# Side chain by side chain: a minibinder against YgiN

An aspartate sat in a loop of the target, the quinol monooxygenase YgiN from Pseudomonadota, placing a negative charge between a helical surface rich in alanine and leucine and a neighboring strand. A helical minibinder of 66 residues was modelled across this site.

Target sequence: MTTTIFATVEAKSEAIQHVEAALRGMIQPTRNEPGCVRYELFASEEAPGTFHLLETYADDDALNRHHQSPHFAELLASLANKLARDIQISRFVSILAE

Starting binder sequence: SGYTKKQILDIIKELEKRLGRKLTEKEFKPVYYFLQNLGKYSETAKKQSFDEVVEYARLFVLTGFQ

Each variant carried one replacement in the binder and was compared with the template, meaning the best design up to that point. All structures and all changes in binding came from computation, and none was confirmed by measurement.

## 1. Glutamate 43 to glutamine

Predicted binding remained comparable after the replacement of glutamate 43 with glutamine. Either side chain, on the binder's third helix, only grazed the target's Glu74. Removing a negative charge near another can relieve repulsion, but these were probably too loosely associated for it to matter. The starting design stayed as the template.

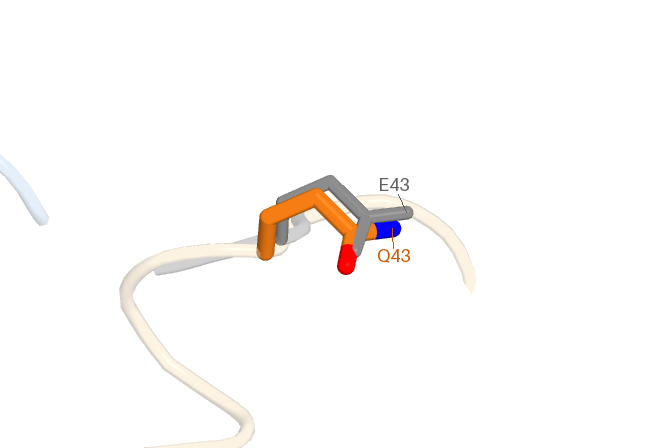
Glutamate 43 to glutamine, with the old side chain gray and the new one orange; target residues, blue in the close-ups, were too distant to be drawn here. In every panel, a dashed line is a polar contact in that particular model; the discussion ignores those that don't recur across predictions.

## 2. Phenylalanine 60 to glutamine

With phenylalanine 60 changed to glutamine, the modelled binder appeared to hold the target about as tightly. On the fourth helix, Phe60 had rested against the target's His67, Phe72 and Leu76, whereas glutamine reached only Leu76.

The binder also shifted. Its Pro30 lost a backbone hydrogen bond to target Gln68, and its Phe34 left target Ala73 and Leu76. In exchange, its Ser42 and Glu43 made new contacts with target Glu74, and its Gln48 bonded to the backbone of target Ala77. These gains may have offset the losses. The template kept phenylalanine.

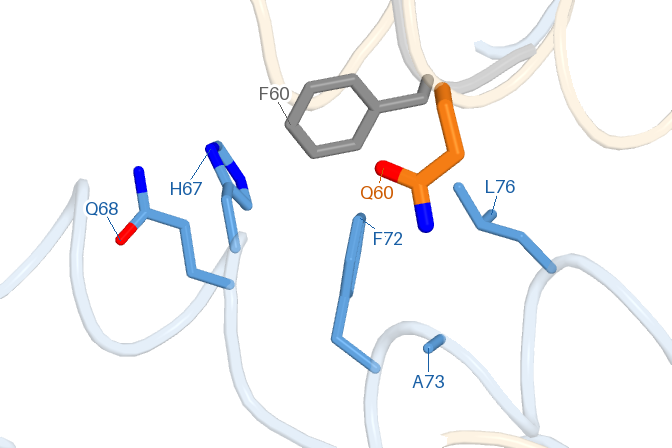
Phenylalanine 60 to glutamine, with target His67, Gln68, Phe72, Ala73 and Leu76.

## 3. Threonine 44 to tyrosine

In simulations of the complex, the threonine 44 to tyrosine variant was predicted to bind less favorably than the template. Thr44, on the third helix, had hydrogen-bonded to the target's Glu74 while nestling against its Ala77. With tyrosine, the binder could not be placed reliably. The ring was plausibly too large for that close fit, and threonine stayed.

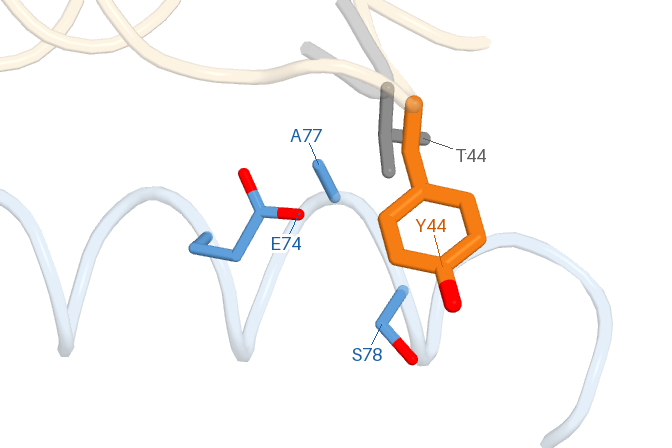
Threonine 44 to tyrosine, with target Glu74, Ala77 and Ser78.

## 4. Glutamate 55 to asparagine

Computed binding deteriorated after the change of glutamate 55 to asparagine. Glu55, on the fourth helix, had only skimmed the target's Ala80 and Asn81, yet the variant yielded no dependable model of the complex. Such faint contacts did not explain the loss. Glutamate was retained.

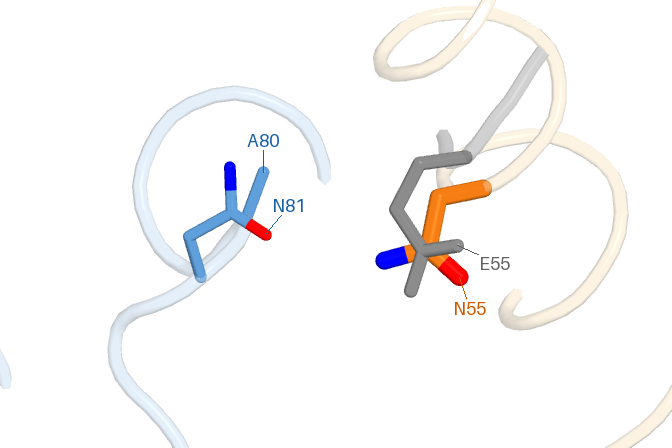
Glutamate 55 to asparagine, with target Ala80 and Asn81.

## 5. Leucine 62 to tyrosine

With leucine 62 changed to tyrosine, the binder was predicted to bind about as tightly as before. Both residues leaned on the target's Asp86 from the fourth helix. Elsewhere, binder Asn37 gained contact with target Pro70, while binder Leu59 and Thr63 lost touch with target Ala80 and Ile87, respectively. The trade seemed roughly even, and the template stood.

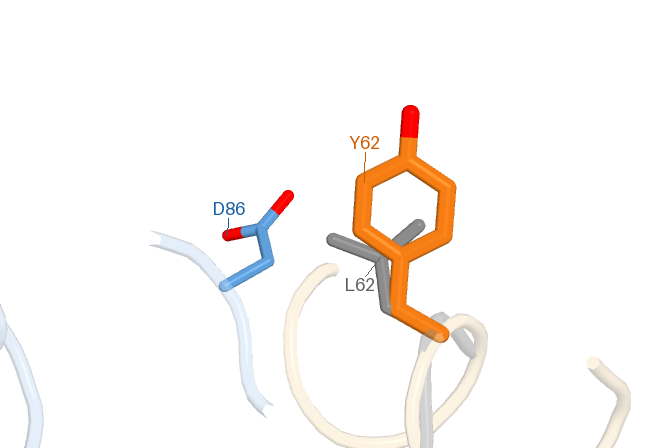
Leucine 62 to tyrosine, with target Asp86.

## 6. Asparagine 37 to aspartate

In simulations, the asparagine 37 to aspartate variant was predicted to bind far less favorably than the template. Asn37, on the second helix, had hydrogen-bonded to the backbone of the target's Gln68. Aspartate has nearly the same shape, but it is charged and cannot donate a hydrogen bond, which would make it a poor neighbor for a backbone carbonyl. That remained an inference, since the variant's placement was uncertain. It was dropped.

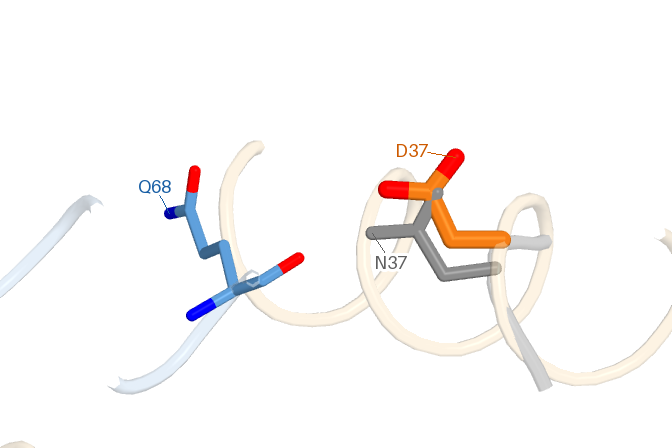
Asparagine 37 to aspartate, with target Gln68.

## 7. Leucine 59 to glutamate

Predicted binding deteriorated sharply after the change of leucine 59 to glutamate. From the fourth helix, Leu59 had covered the target's Leu76 and Ala80, whose side chains offer nothing to stabilize a charge. No convincing bound arrangement emerged with glutamate, probably because stripping water from a carboxylate against that surface was too costly. Leucine stayed.

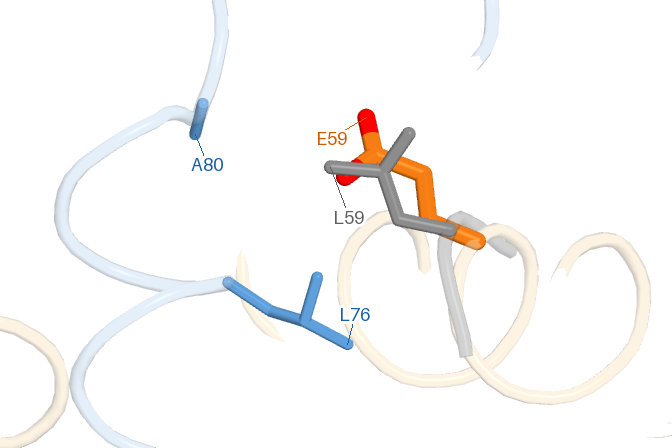
Leucine 59 to glutamate, with target Leu76 and Ala80.

## 8. Leucine 62 to lysine

With leucine 62 changed to lysine, the modelled binder appeared to hold the target far more tightly. Lysine lay against the target's Asp86, as leucine had. Near the binder's tail, Gly64 and Gln66 gained backbone hydrogen bonds to target His67 and Arg91, respectively, although binder Leu59 lost contact with target Ala80.

A positive charge near the aspartate may have helped, but Lys62 showed no salt bridge, so some of the benefit may have come from the better anchored tail. This variant became the template.

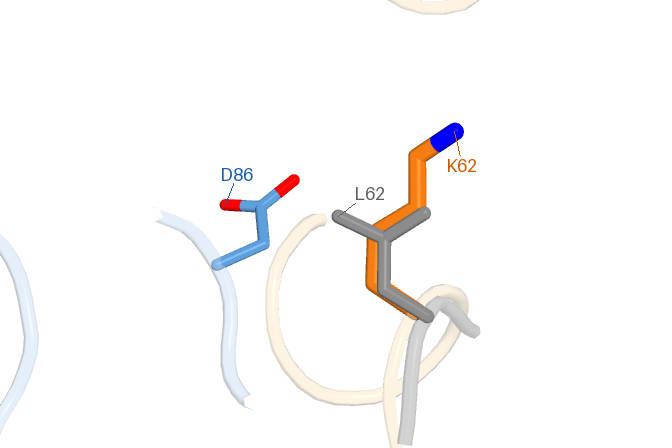
Leucine 62 to lysine, with target Asp86.

## 9. Asparagine 37 to isoleucine

In the simulated complex, the asparagine 37 to isoleucine variant was predicted to bind more favorably than the template. The hydrogen bond to the backbone of target Gln68 gave way to packing against target Pro70. Covering the nonpolar proline ring was apparently worth more than the polar link, which also fitted the poor showing of aspartate here. Ile37 joined Lys62 in the template.

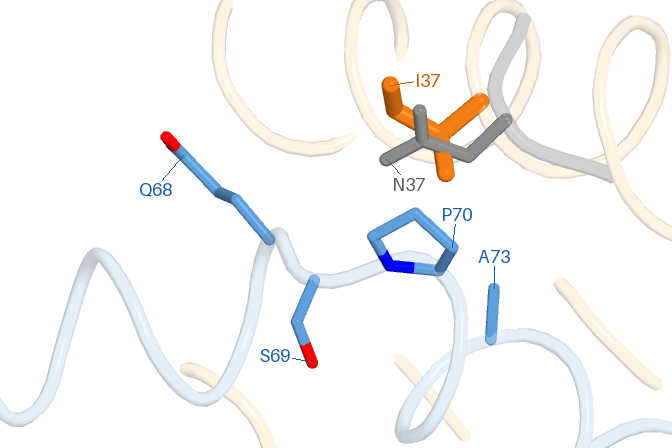
Asparagine 37 to isoleucine, with target Gln68, Ser69, Pro70 and Ala73.

## 10. Lysine 62 to threonine

Computed binding deteriorated after the change of lysine 62 to threonine. In this template, lysine only brushed the target's Asp86 and Ile87, and threonine did the same, so direct contacts did not account for the difference. Attraction between opposite charges acts without touching, and its loss was one possible cause. Lysine was kept.

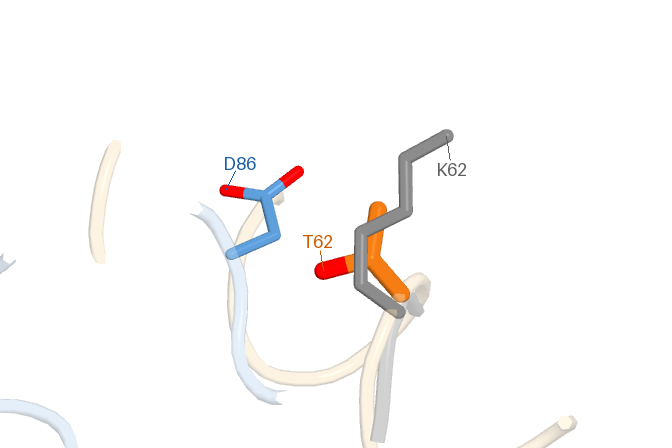
Lysine 62 to threonine, with target Asp86.

## 11. Threonine 44 to serine

With threonine 44 changed to serine, the binder was predicted to bind far less tightly. Serine preserved the hydrogen bond to target Glu74 but, lacking threonine's methyl group, lost the packing against target Ala77. Together with the tyrosine result, this suggested a position that needed both a hydroxyl and a little nonpolar bulk in a compact side chain. Threonine remained.

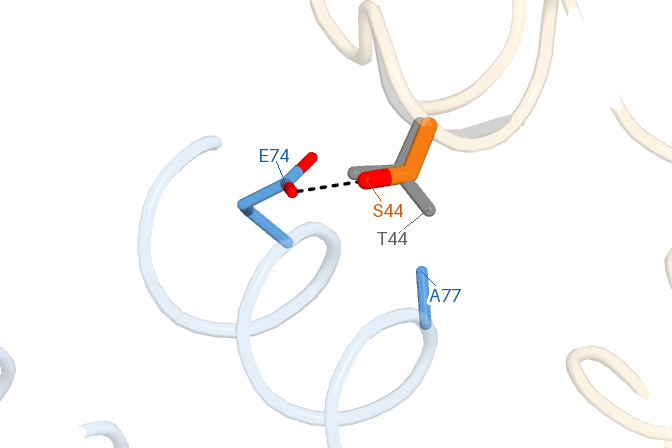
Threonine 44 to serine, with target Glu74 and Ala77.

## 12. Arginine 58 to methionine

On the basis of simulations, the arginine 58 to methionine variant was expected to bind much less favorably than the template. Arg58, on the fourth helix, had formed a salt bridge with target Asp86, while the uncharged methionine found no lasting partner. The binder's Lys62 took up a bridge to Asp86, and its Thr63 traded target Ile87 for Phe72. The substitute bridge apparently could not make up for arginine, which stayed.

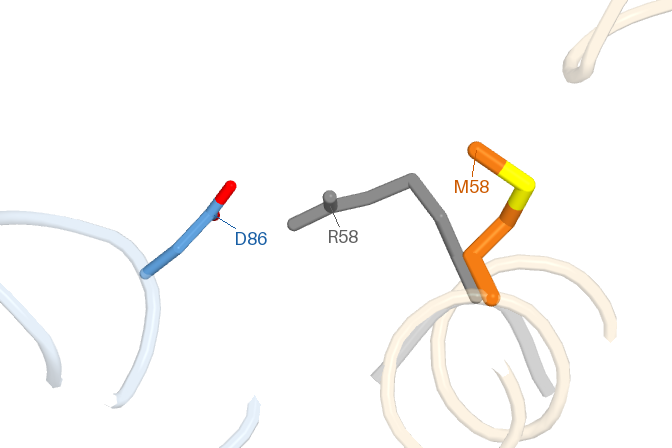
Arginine 58 to methionine, with target Asp86.

## 13. Isoleucine 37 to leucine

Predicted binding weakened after the change of isoleucine 37 to leucine. Leucine still met the target's Pro70 and also reached its Ser69, while binder Thr63 gained contact with target Phe72. The added contacts left the decline unexplained, though isoleucine's branch near the backbone may have fitted the proline better. The template kept Ile37.

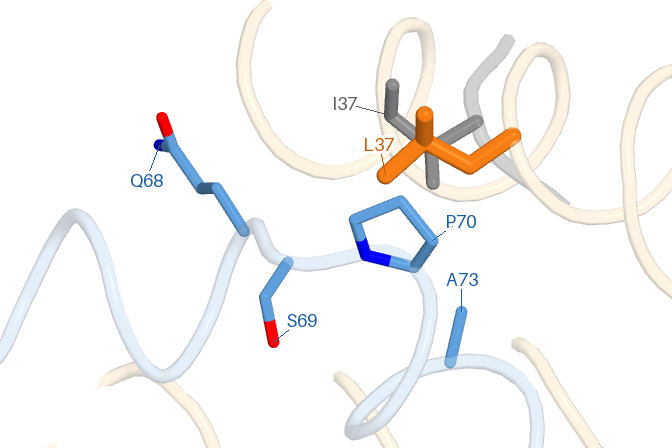
Isoleucine 37 to leucine, with target Gln68, Ser69, Pro70 and Ala73.

## 14. Leucine 59 to isoleucine

With leucine 59 changed to isoleucine, the modelled binder appeared to hold the target far less tightly. Both isomers touched target Leu76 and Ala80, while binder Thr63 moved from target Ile87 to Phe72. These modest changes did not readily explain so large a loss. Alongside the glutamate result, it suggested that shape mattered here as well as nonpolar character. Leucine was retained.

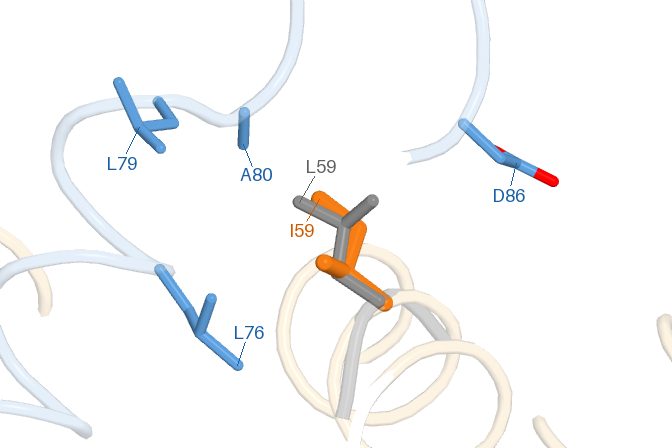
Leucine 59 to isoleucine, with target Leu76, Leu79, Ala80 and Asp86.

## 15. Proline 30 to asparagine

In simulations, the proline 30 to asparagine variant was predicted to bind far less favorably than the template. Pro30 had made only glancing contact with target Gln68 in this template, yet without it the binder's position became uncertain. Proline restricts the backbone, so it may have served to shape the second helix, a role that contacts alone would not reveal. It stayed in place.

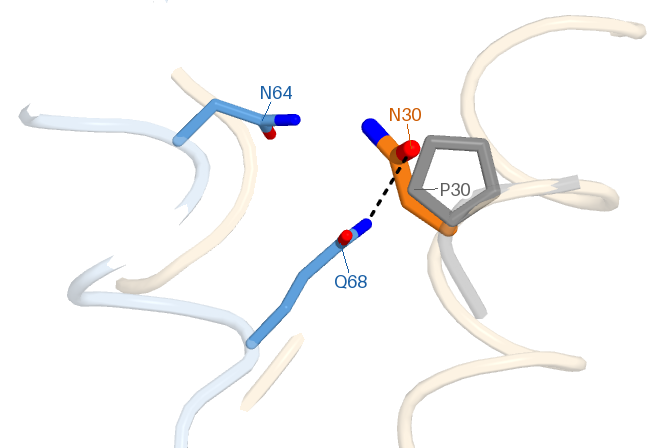
Proline 30 to asparagine, with target Asn64 and Gln68.

## 16. Phenylalanine 60 to methionine

Computed binding deteriorated greatly after the change of phenylalanine 60 to methionine. The ring had spanned the target's His67, Phe72 and Leu76, and the flexible methionine gave no trustworthy model of the complex. Loss of the ring could not be the whole explanation, because glutamine had been tolerated, albeit in an earlier template and with a shifted binder. Methionine perhaps found no such alternative fit. Phe60 remained.

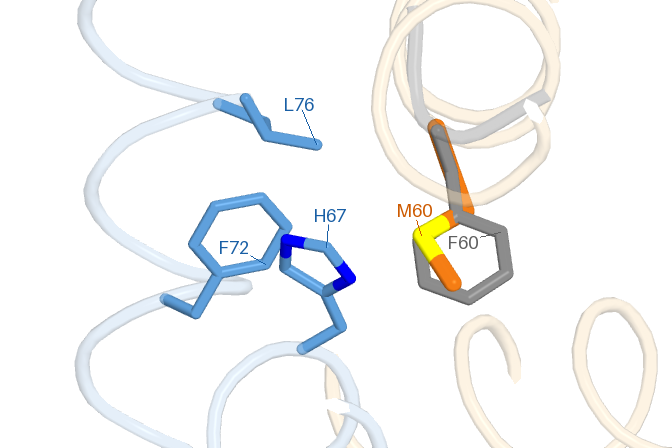
Phenylalanine 60 to methionine, with target His67, Phe72 and Leu76.

## 17. Tyrosine 56 to threonine

With tyrosine 56 changed to threonine, the binder was predicted to bind far more tightly. On the fourth helix, tyrosine had lain over the target's Ala77 and Ala80, whereas threonine settled against its Leu76 and Ala77. Binder Glu43 and Thr44 gained backbone hydrogen bonds to target Glu74, and binder Gln48 bonded to the backbone of target Ala77.

The smaller side chain probably let the third helix and the following loop sit closer to the target. Thr56 was carried forward with Ile37 and Lys62.

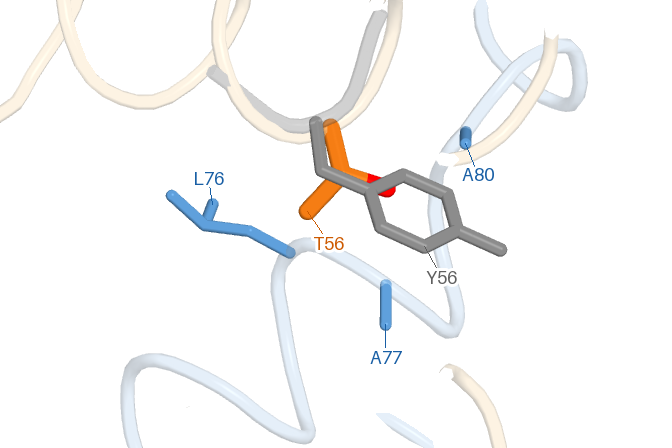
Tyrosine 56 to threonine, with target Leu76, Ala77 and Ala80.

## 18. Serine 42 to alanine

Judging by the simulated complex, the serine 42 to alanine variant was expected to bind about as favorably as the template. This loop position exchanged a hydrogen bond to target Glu74 for simple packing against it. With binder Glu43 and Thr44 already holding that glutamate, the serine hydroxyl may have been dispensable. The template was unchanged.

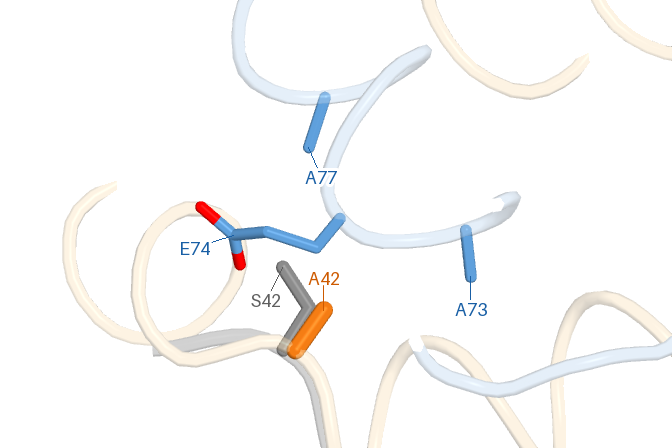
Serine 42 to alanine, with target Ala73, Glu74 and Ala77.

## 19. Leucine 38 to proline

Predicted binding deteriorated steeply after the change of leucine 38 to proline. Leu38 had pressed against target Ala73, which proline scarcely reached, and binder Glu43 lost its backbone hydrogen bond to target Glu74. Proline lacks the amide hydrogen that sustains a helix, so it probably distorted the second helix and the segment beyond. Leucine was kept.

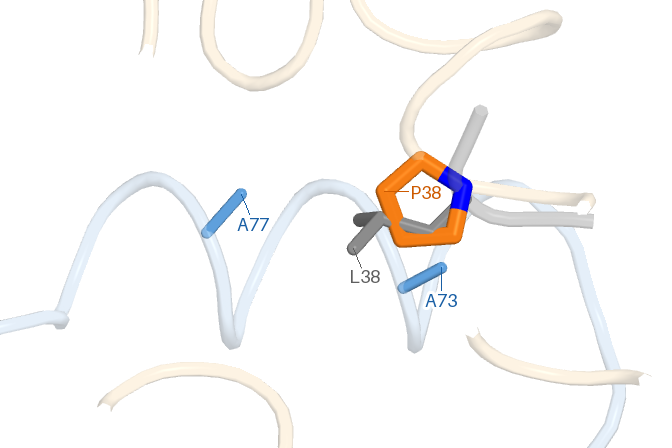
Leucine 38 to proline, with target Ala73 and Ala77.

## The final design

The best design overall was variant 17, which combined asparagine 37 to isoleucine, tyrosine 56 to threonine and leucine 62 to lysine. It was predicted to bind far better than the starting design, and its interface was modelled with confidence.

Final binder sequence: SGYTKKQILDIIKELEKRLGRKLTEKEFKPVYYFLQILGKYSETAKKQSFDEVVETARLFVKTGFQ

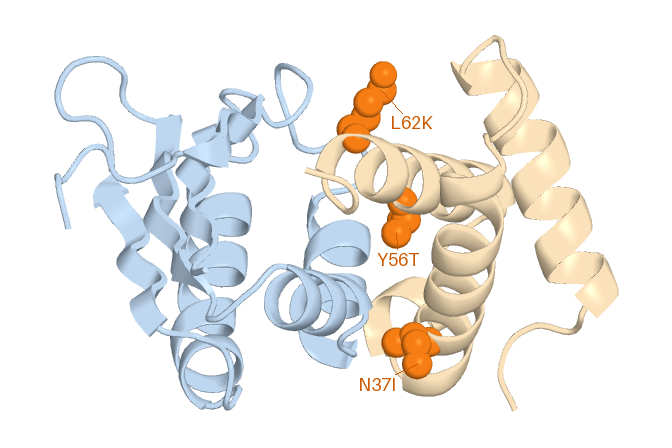
The whole final complex, with the target pale blue, the binder pale orange and the side chains that differ from the start as orange spheres.

## What YgiN wanted from a binder

Along the target's helical surface, the predictions favored nonpolar side chains of particular shapes: isoleucine at binder position 37 against target Pro70, and leucine at 59 against target Leu76. The binder's Phe34 and Leu38 covered target Ala73, and its Phe60 spanned target His67, Phe72 and Leu76, although glutamine had matched Phe60 in the starting design.

Near target Ala77, the models preferred compact threonines at binder positions 44 and 56, accompanied by hydrogen bonds from the third helix to target Glu74. At target Asp86 they favored positive charge, with binder Arg58 forming the salt bridge and Lys62 nearby. Binder positions 42 and 43 tolerated the mild replacements tried.

The predictions argued against negative charge at binder positions 37 and 59, removal of positive charge at 58 or 62, tyrosine or serine at 44, methionine at 60 and proline at 38. They also favored keeping Pro30 and Glu55 despite their light contacts, and treating leucine and isoleucine as distinct choices, since a swap in either direction cost predicted binding.